The target was the damage-inducible protein DinB from Acidobacteriota.

Target sequence: MTAQEARTHIRYSGWASSKVLEAALALPPEDRAKPMSVSHESIAKTLAHIYFADGIWYSRIADPNYPVPSHDELPSLDFVVEEWPRLQAKWEAWADTITDADLARQVPFKSRFVGNAGLPAWQIVMHVVNHGTLHRGQIVGMLRQLGVQPPATDLVFYYWEQSKAAAS

Starting minibinder sequence: SPRDEELARDARLIVRYLQARSVGPPETYEAMYARFSGISDPELREEALRVIAEKLAAARERERRLAQ

Here is the predicted structure of the unmutated complex.
Amino acid sequence: MTAQEARTHIRYSGWASSKVLEAALALPPEDRAKPMSVSHESIAKTLAHIYFADGIWYSRIADPNYPVPSHDELPSLDFVVEEWPRLQAKWEAWADTITDADLARQVPFKSRFVGNAGLPAWQIVMHVVNHGTLHRGQIVGMLRQLGVQPPATDLVFYYWEQSKAAAS
Amino acid sequence: SPRDEELARDARLIVRYLQARSVGPPETYEAMYARFSGISDPELREEALRVIAEKLAAARERERRLAQ
Repeated sequence: MTAQEARTHIRYSGWASSKVLEAALALPPEDRAKPMSVSHESIAKTLAHIYFADGIWYSRIADPNYPVPSHDELPSLDFVVEEWPRLQAKWEAWADTITDADLARQVPFKSRFVGNAGLPAWQIVMHVVNHGTLHRGQIVGMLRQLGVQPPATDLVFYYWEQSKAAAS
Repeated sequence: SPRDEELARDARLIVRYLQARSVGPPETYEAMYARFSGISDPELREEALRVIAEKLAAARERERRLAQ
């Protein structure tokens, strides 16, 4: 993974997450909180989980002083709406400063599951984007079950939008 | 009423968020517009619907550009 590819996919992740967050905010609170058979119960809790995970990985890769929520309490959707754009801006700023060599370096961190751990920075970037895509797919499915037309969040749609924007 | 206060709280939250850079599909903003037309506070209703209408117009324009 090159630094430019990392920038592209980090921006894709923000683009896709903002679309599903807006779709959830268009729902009444009872619908976005409705329990459905997915790993994080509801649209609202699935969104909160993506934000929570993005924040933990940002603290590991970019800024160990970045405040992260407790593992025992997902943030409220109100908090997510306020803070996720700021976190996404931090991810994008970090991506704009890194080099190909930075992406190859091991990033040490403490894991609740295995203790001291490490991953190359490019694998952390891939995980964050892929983890978000997994849960955004669950949100799209829940929107369809509620009878709502979900936003188009496939990566190829992002590439096509960027291609058309560059040609205009 | 409790329903009115819930709707007003969501409208304030969404108005802050819709200042974000991303523009979603028109269907999202159409649904917001329909929902927030029920706000009983006329000043908050007017502000929320104005912000949503601006986003809707931007979303429709983006779709027209991508279709060309």

Every structure and outcome described here reflects how a computational model saw the interface, and none was measured in a laboratory.

## Variant 1: R35Y

The starting design served as the first reference. The replacement R35Y changed a binder arginine in helix 2 that rested against target L27, near the like charge of target R32. The predicted effect was a far looser hold on the target. The variant could not be placed reliably, so the cause remained uncertain.

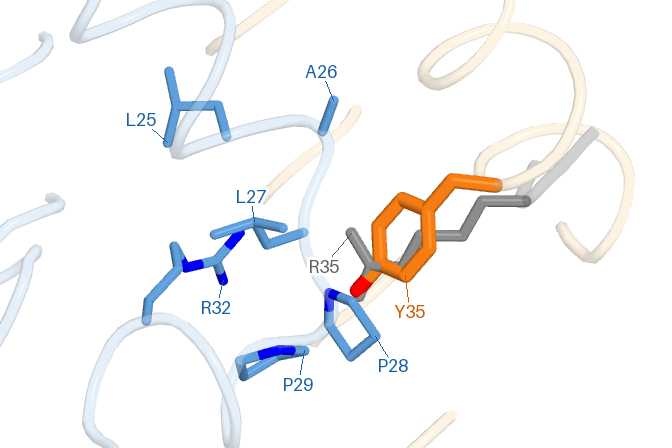
R35Y, with the old side chain in gray, the new one in orange, and target residues including L27 and R32 in blue. In every panel, a dashed line is a polar contact in that particular model; the discussion ignores those that don't recur across predictions.

## Variant 2: G24P

Next came G24P, at a binder loop glycine that only grazed target K19 and E22. Predicted binding was greatly diminished, and no trustworthy pose emerged. Proline restricts the backbone and lacks an amide hydrogen, either of which may have disturbed the loop's shape.

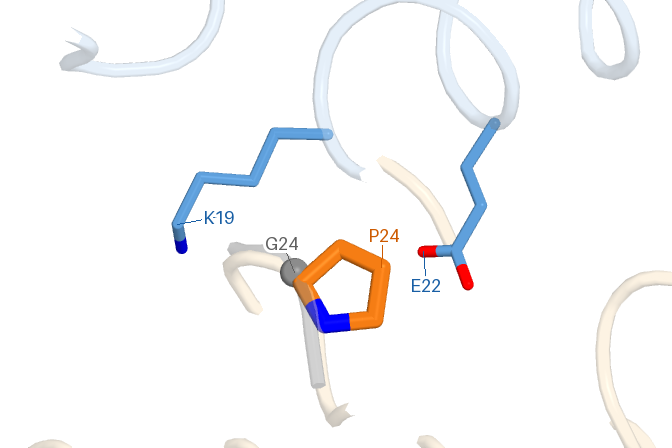
G24P laid onto the reference pose, with target K19 and E22.

## Variant 3: E6D

E6D shortened an acidic side chain in binder helix 1 that lay against target P29. It kept predicted affinity at the level of the reference. Aspartate still met P29, which probably made it an adequate substitute, although binder S22 lost its hydrogen bond to target S18. The replacement was not kept.

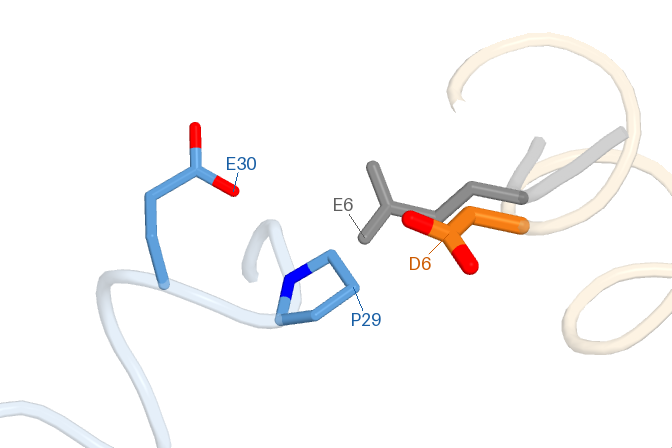
E6D beside target P29 and E30.

## Variant 4: T28Y

T28Y put a large ring in binder helix 2, where threonine had touched target E22. Modelled binding was worse than that of the reference. The complex was too uncertain to interpret, but tyrosine may have been too bulky for the space.

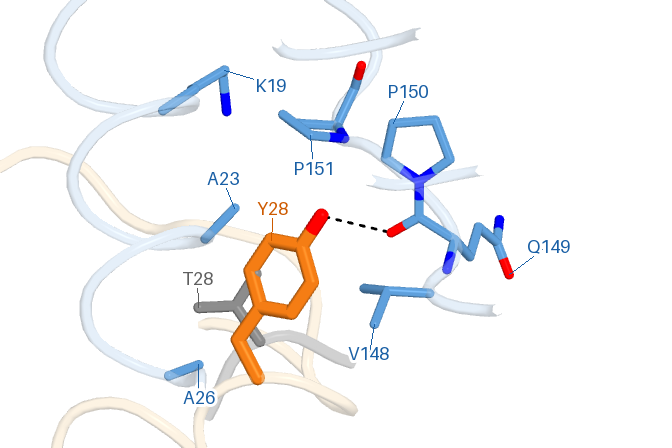
T28Y with target residues including K19, A23, A26 and Q149.

## Variant 5: Q68D

Q68D altered the binder's last residue, which had no consistent contact with the target. When it was introduced, predicted binding was left essentially unchanged. The aspartate only brushed target K164, apparently too lightly for the opposite charges to matter, and the reference stood.

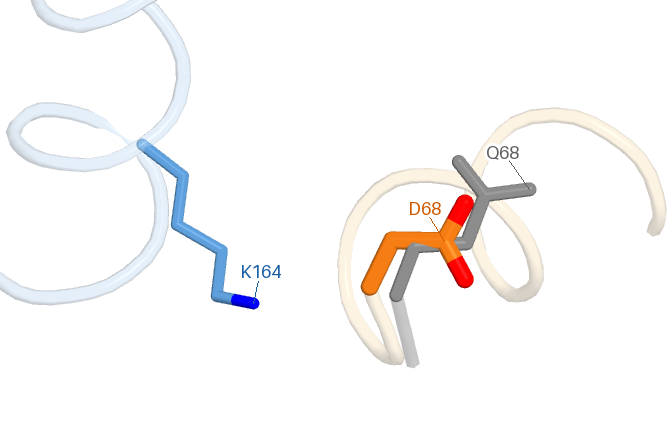
Q68D near target K164.

## Variant 6: R21E

R21E reversed the charge of a binder loop residue with no regular partner on the target. The prediction was that binding would weaken sharply if this replacement were made. No dependable pose was found. Repulsion from nearby target acids such as E92 was one possible cause.

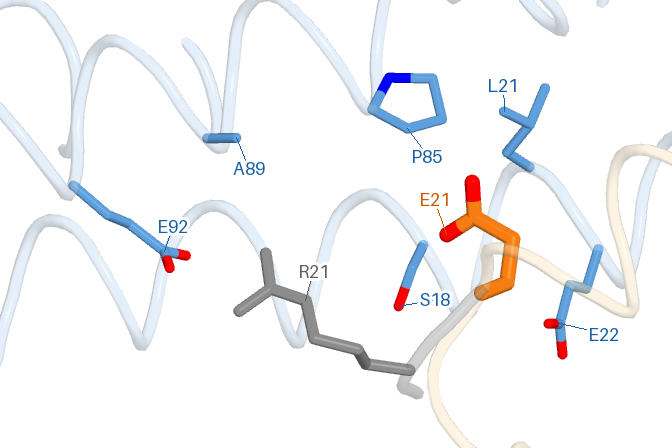
R21E laid onto the reference pose, with target residues including S18, E22 and E92.

## Variant 7: R35E

R35E placed an acid where the binder's arginine had lain against target L27 and close to target R32. The computed effect was a looser hold, with no reliable placement. Turning like charges into opposite ones had not helped. Together with R35Y, this suggested that arginine offered something else, perhaps its reach or its hydrogen bond donors.

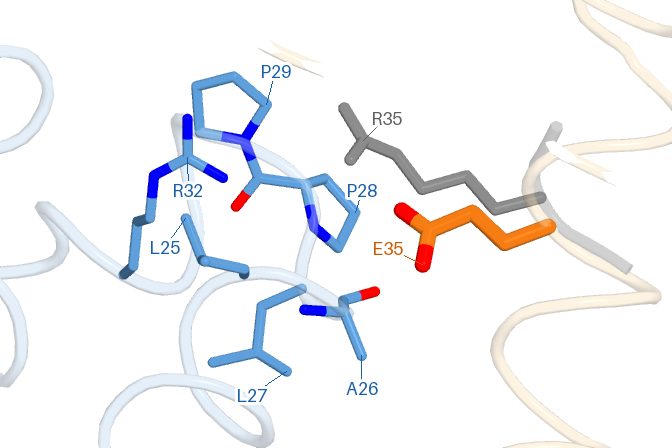
R35E laid onto the reference pose, with target residues including L27, P28 and R32.

## Variant 8: R62N

Here R62N was examined, at a binder helix 3 arginine that formed a salt bridge with target E161. Predicted binding was largely unaffected, so the reference remained. Asparagine scarcely reached E161, and binder E27 lost its packing against target Q149. Neither interaction therefore seemed essential.

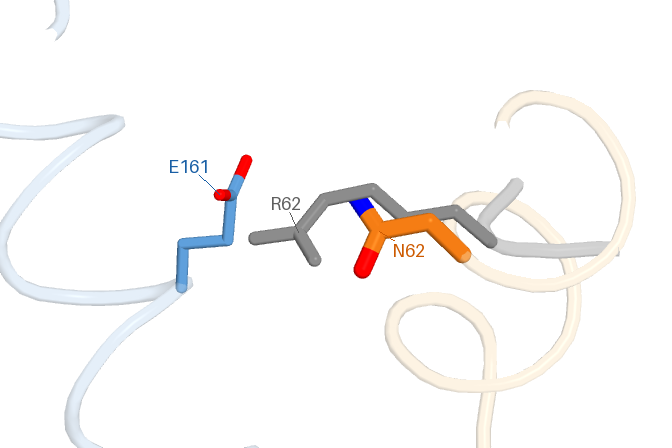
R62N with target E161.

## Variant 9: Y17V

Y17V removed a ring in binder helix 1 that lay across target L21, E22, V81 and P85. With the reference as the baseline, it raised predicted affinity and was carried forward.

Valine settled against target L25 and V81, hydrophobic partners suited to its side chain. Elsewhere, binder R16 gained packing against target E82, and binder S22 both touched target W15 and hydrogen bonded to its backbone. The benefit may have come from this wider adjustment more than from valine itself.

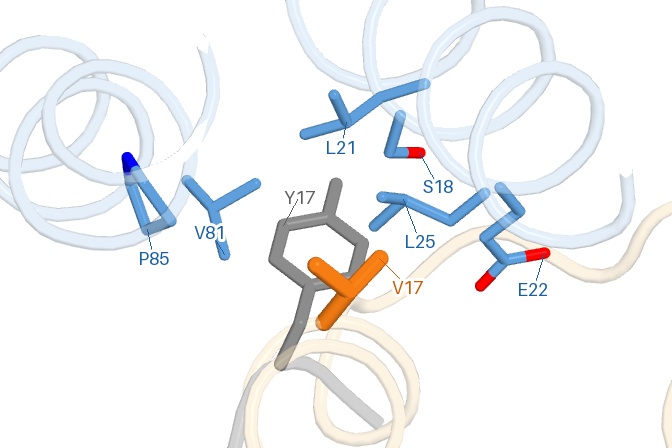
Y17V among target L21, E22, L25, V81 and P85.

## Variant 10: I14T

I14T made a binder helix 1 residue smaller and more polar where it had pressed against target L25. Predicted binding was far better than that of the reference, and I14T/Y17V took its place.

Threonine hardly touched L25. Binder E6 no longer sat near the like charge of target E30, while hydrogen bonds from binder S22 to target W15 and from binder R65 to target K164 disappeared. A smaller residue may have let the helix sit more comfortably, but the contacts did not explain so large a gain.

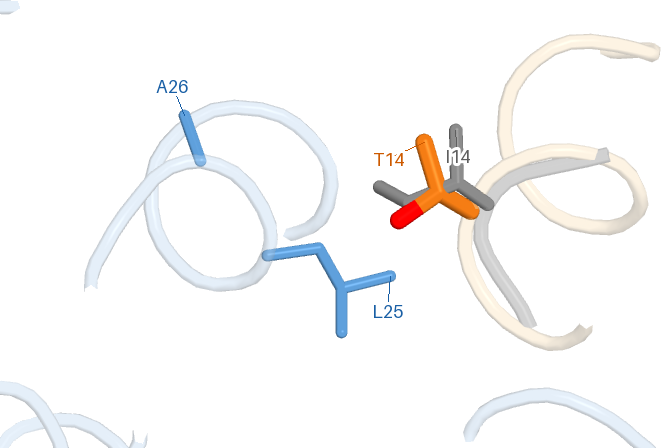
I14T beside target L25 and A26.

## Variant 11: K55R

K55R preserved the charge of a binder helix 3 residue that formed a salt bridge with target E22. When it entered the reference, modelled binding was severely weakened. The bridge survived, and binder R21 gained one with target E92, while binder S22 lost its packing against target K19. These shifts gave no clear reason for the size of the loss.

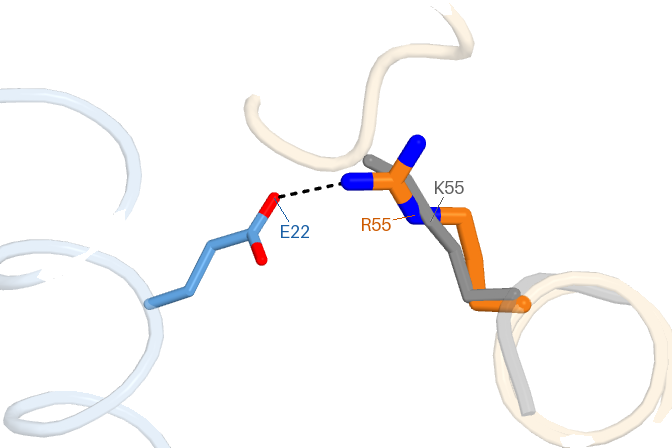
K55R with target E22.

## Variant 12: S22E

S22E replaced a binder loop serine that touched target W15 and K19 and hydrogen bonded to target S18. With this replacement, binding was expected to weaken greatly. Of those partners, glutamate kept only W15, and binder L13 also came away from target L25. A long, charged side chain probably could not fit as serine had.

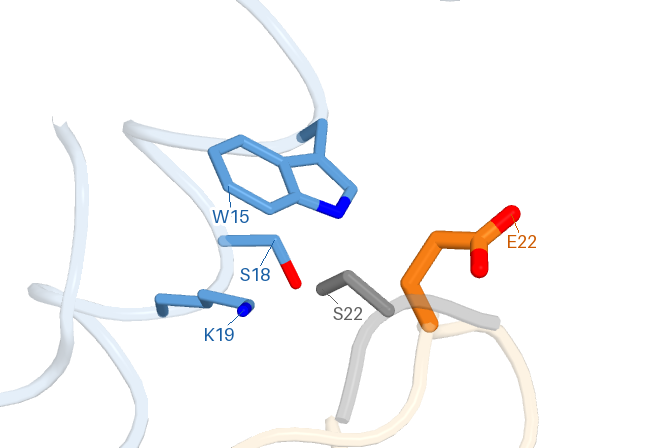
S22E with target W15, S18 and K19.

## Variant 13: R62M

R62M removed a binder charge that paired with target E161 but also lay near the positive target K19. The predicted hold was neither tighter nor looser, and the replacement was set aside. Methionine rested against E161. As with asparagine, the salt bridge appeared dispensable, its loss here perhaps offset by reduced repulsion.

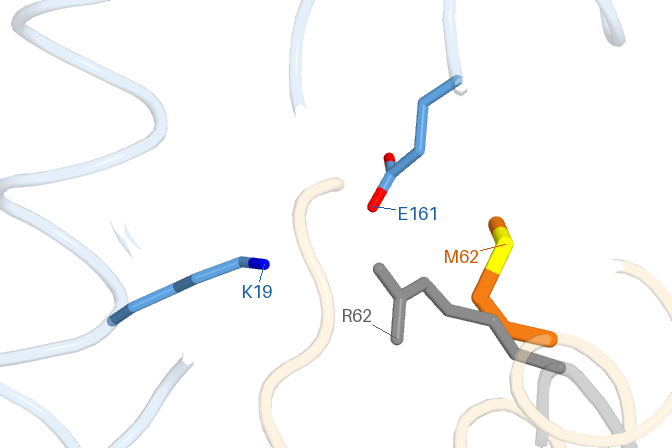
R62M with target K19 and E161.

## Variant 14: T28Y

T28Y was examined again, now in the I14T/Y17V reference, where binder T28 still contacted target E22. Computed binding was strongly diminished, and the binder's position could not be established. The changes in helix 1 had apparently made no room for a ring here.

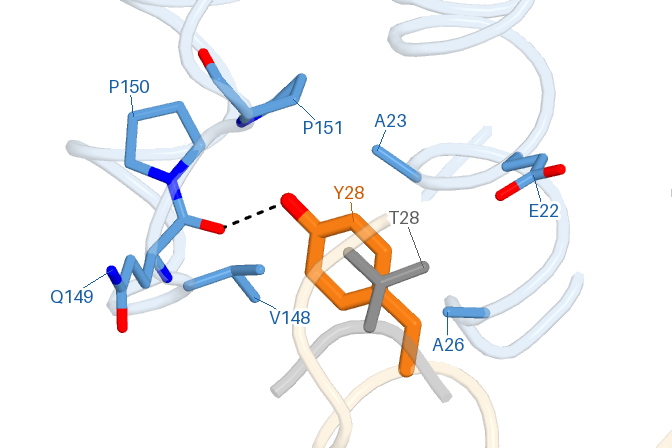
T28Y with target residues including E22, A23, A26 and P151.

## Variant 15: G24A

G24A added a methyl group to the binder loop glycine, which lightly touched target E22. Relative to the reference, it raised predicted affinity, and the reference became I14T/Y17V/G24A.

Alanine packed against target E22 and formed a backbone hydrogen bond with it. Binder R21 gained contact with target S18 and a salt bridge to target E92. In exchange, binder L13, V17 and S22 lost packing against target L25, E22 and W15, respectively, and binder E6 again approached target E30. Alanine may have steadied the loop without imposing proline's stricter geometry.

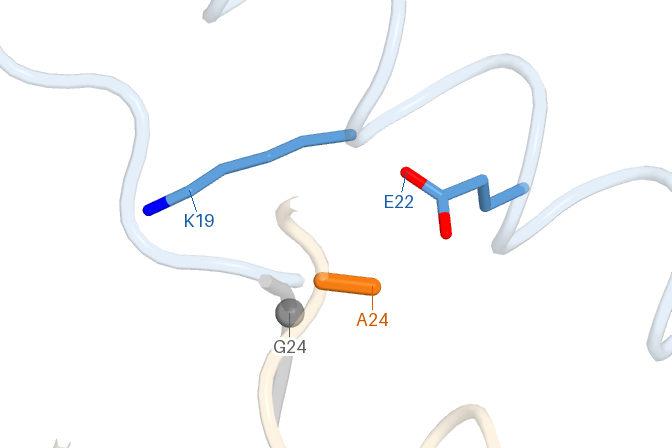
G24A beside target K19 and E22.

## Variant 16: E27Q

E27Q neutralized a binder helix 2 residue that just reached target Q149. Predicted binding was on par with that of the reference, which was retained. Glutamine made fuller contact with Q149, but this contact seemed to contribute little.

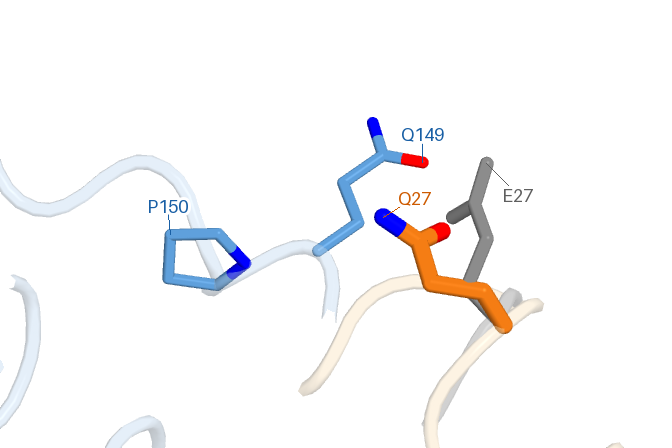
E27Q with target Q149 and P150.

## Variant 17: S22G

S22G removed the side chain of binder S22, which by now only skimmed target E22. When it was introduced, modelled binding stayed about the same, and it was not adopted. Glycine made a backbone hydrogen bond to target E22. The serine hydroxyl was probably doing little in this arrangement of the loop.

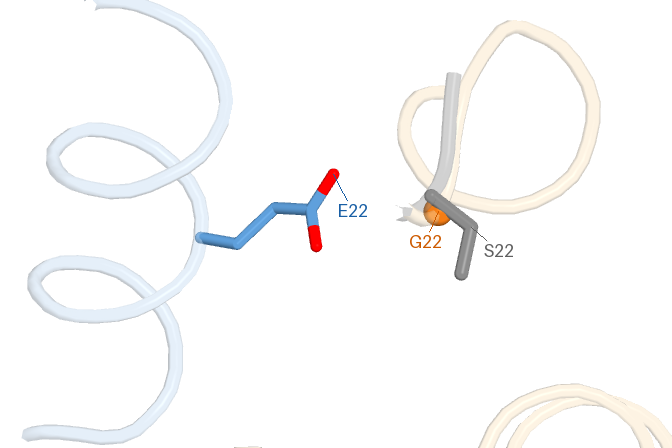
Binder replacement S22G beside target E22.

## Variant 18: T28R

T28R put a positive charge where the binder's threonine leaned on the negative target E22. The prediction was that this replacement would weaken binding drastically. No credible pose resulted. As with tyrosine, excess size was a plausible cause, outweighing any attraction between the charges.

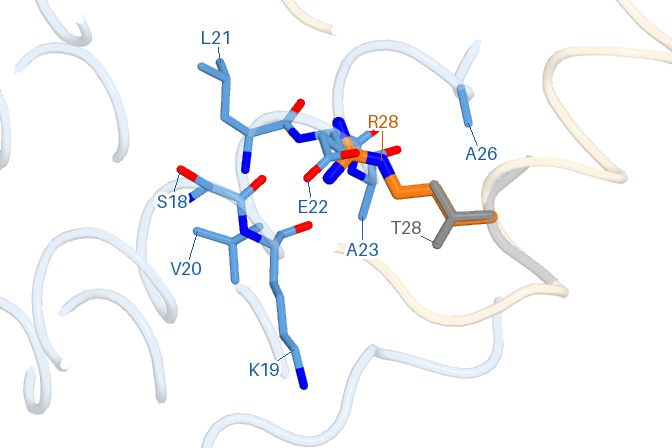
T28R laid onto the reference pose, with target residues including K19, E22, A23 and A26.

## Variant 19: V17Y

V17Y restored the binder's original tyrosine where valine touched target L21, L25 and V81. The predicted effect was a tighter hold, and the variant became the reference.

Tyrosine kept those partners, added target E22 and P85, and hydrogen bonded to target S18. Binder A24 lost its backbone hydrogen bond to target E22, and binder Y29 lost its packing there. In the starting design, tyrosine had lacked both the S18 bond and the L25 contact. I14T, G24A or both may have let the ring sit differently, which would explain why removing it and later restoring it were each favored.

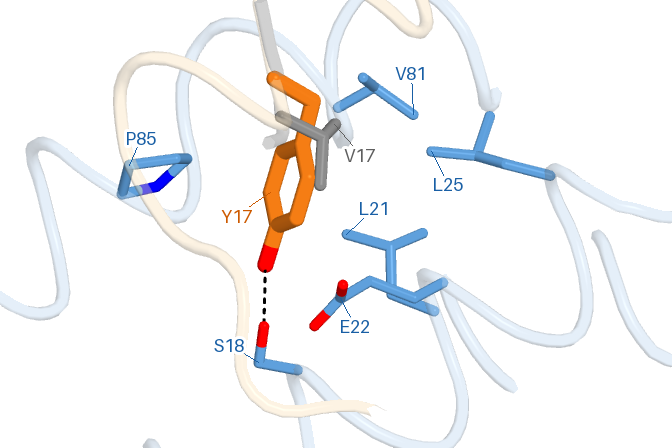
V17Y among target S18, L21, E22, L25, V81 and P85.

## The resulting design

The best design overall differed from the start only by I14T/G24A, yet was predicted to bind far better, with a confidently modelled interface.

Final sequence: SPRDEELARDARLTVRYLQARSVAPPETYEAMYARFSGISDPELREEALRVIAEKLAAARERERRLAQ

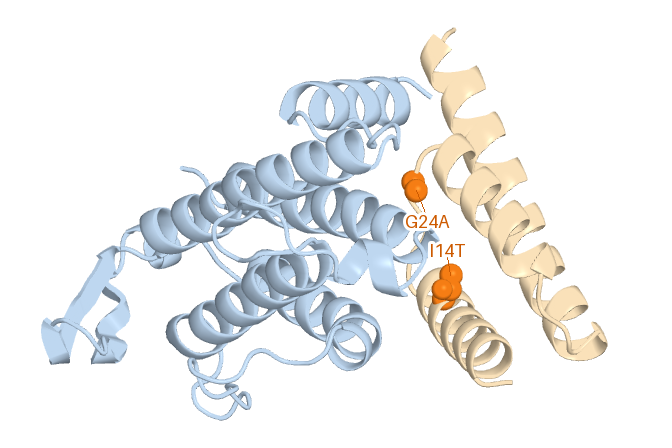
The whole final complex, with the target in pale blue, the binder in pale orange and the I14T/G24A side chains as orange spheres.

## What DinB wants from a binder

The predictions favored a binder that covered the hydrophobic patch of target L21, L25, V81 and P85 and surrounded target E22. Binder Y17 spanned the patch, flanked by L13 and A20, although tyrosine was preferred to valine only once T14 and A24 were present. At binder position 14, the smaller, polar threonine was strongly preferred to isoleucine. Binder L18, A24, T28 and M32 packed around target E22, while binder Y29 and the V23 backbone hydrogen bonded to it.

The favored design also paired binder D10 with target R32 and binder R21 with target E92. It kept arginine at binder position 35, where it hydrogen bonded to the backbone of target L25 and L27 despite a like charge nearby.

Small side chains suited the binder's loop and the start of helix 2: serine or glycine at 22, alanine at 24 and threonine at 28. Binder positions 6, 27, 62 and 68 tolerated the replacements tried without gaining from them. The predictions argued against giving the binder glutamate at 21 or 22, proline at 24, bulky residues at 28, tyrosine or glutamate at 35, or even the conservative arginine at 55.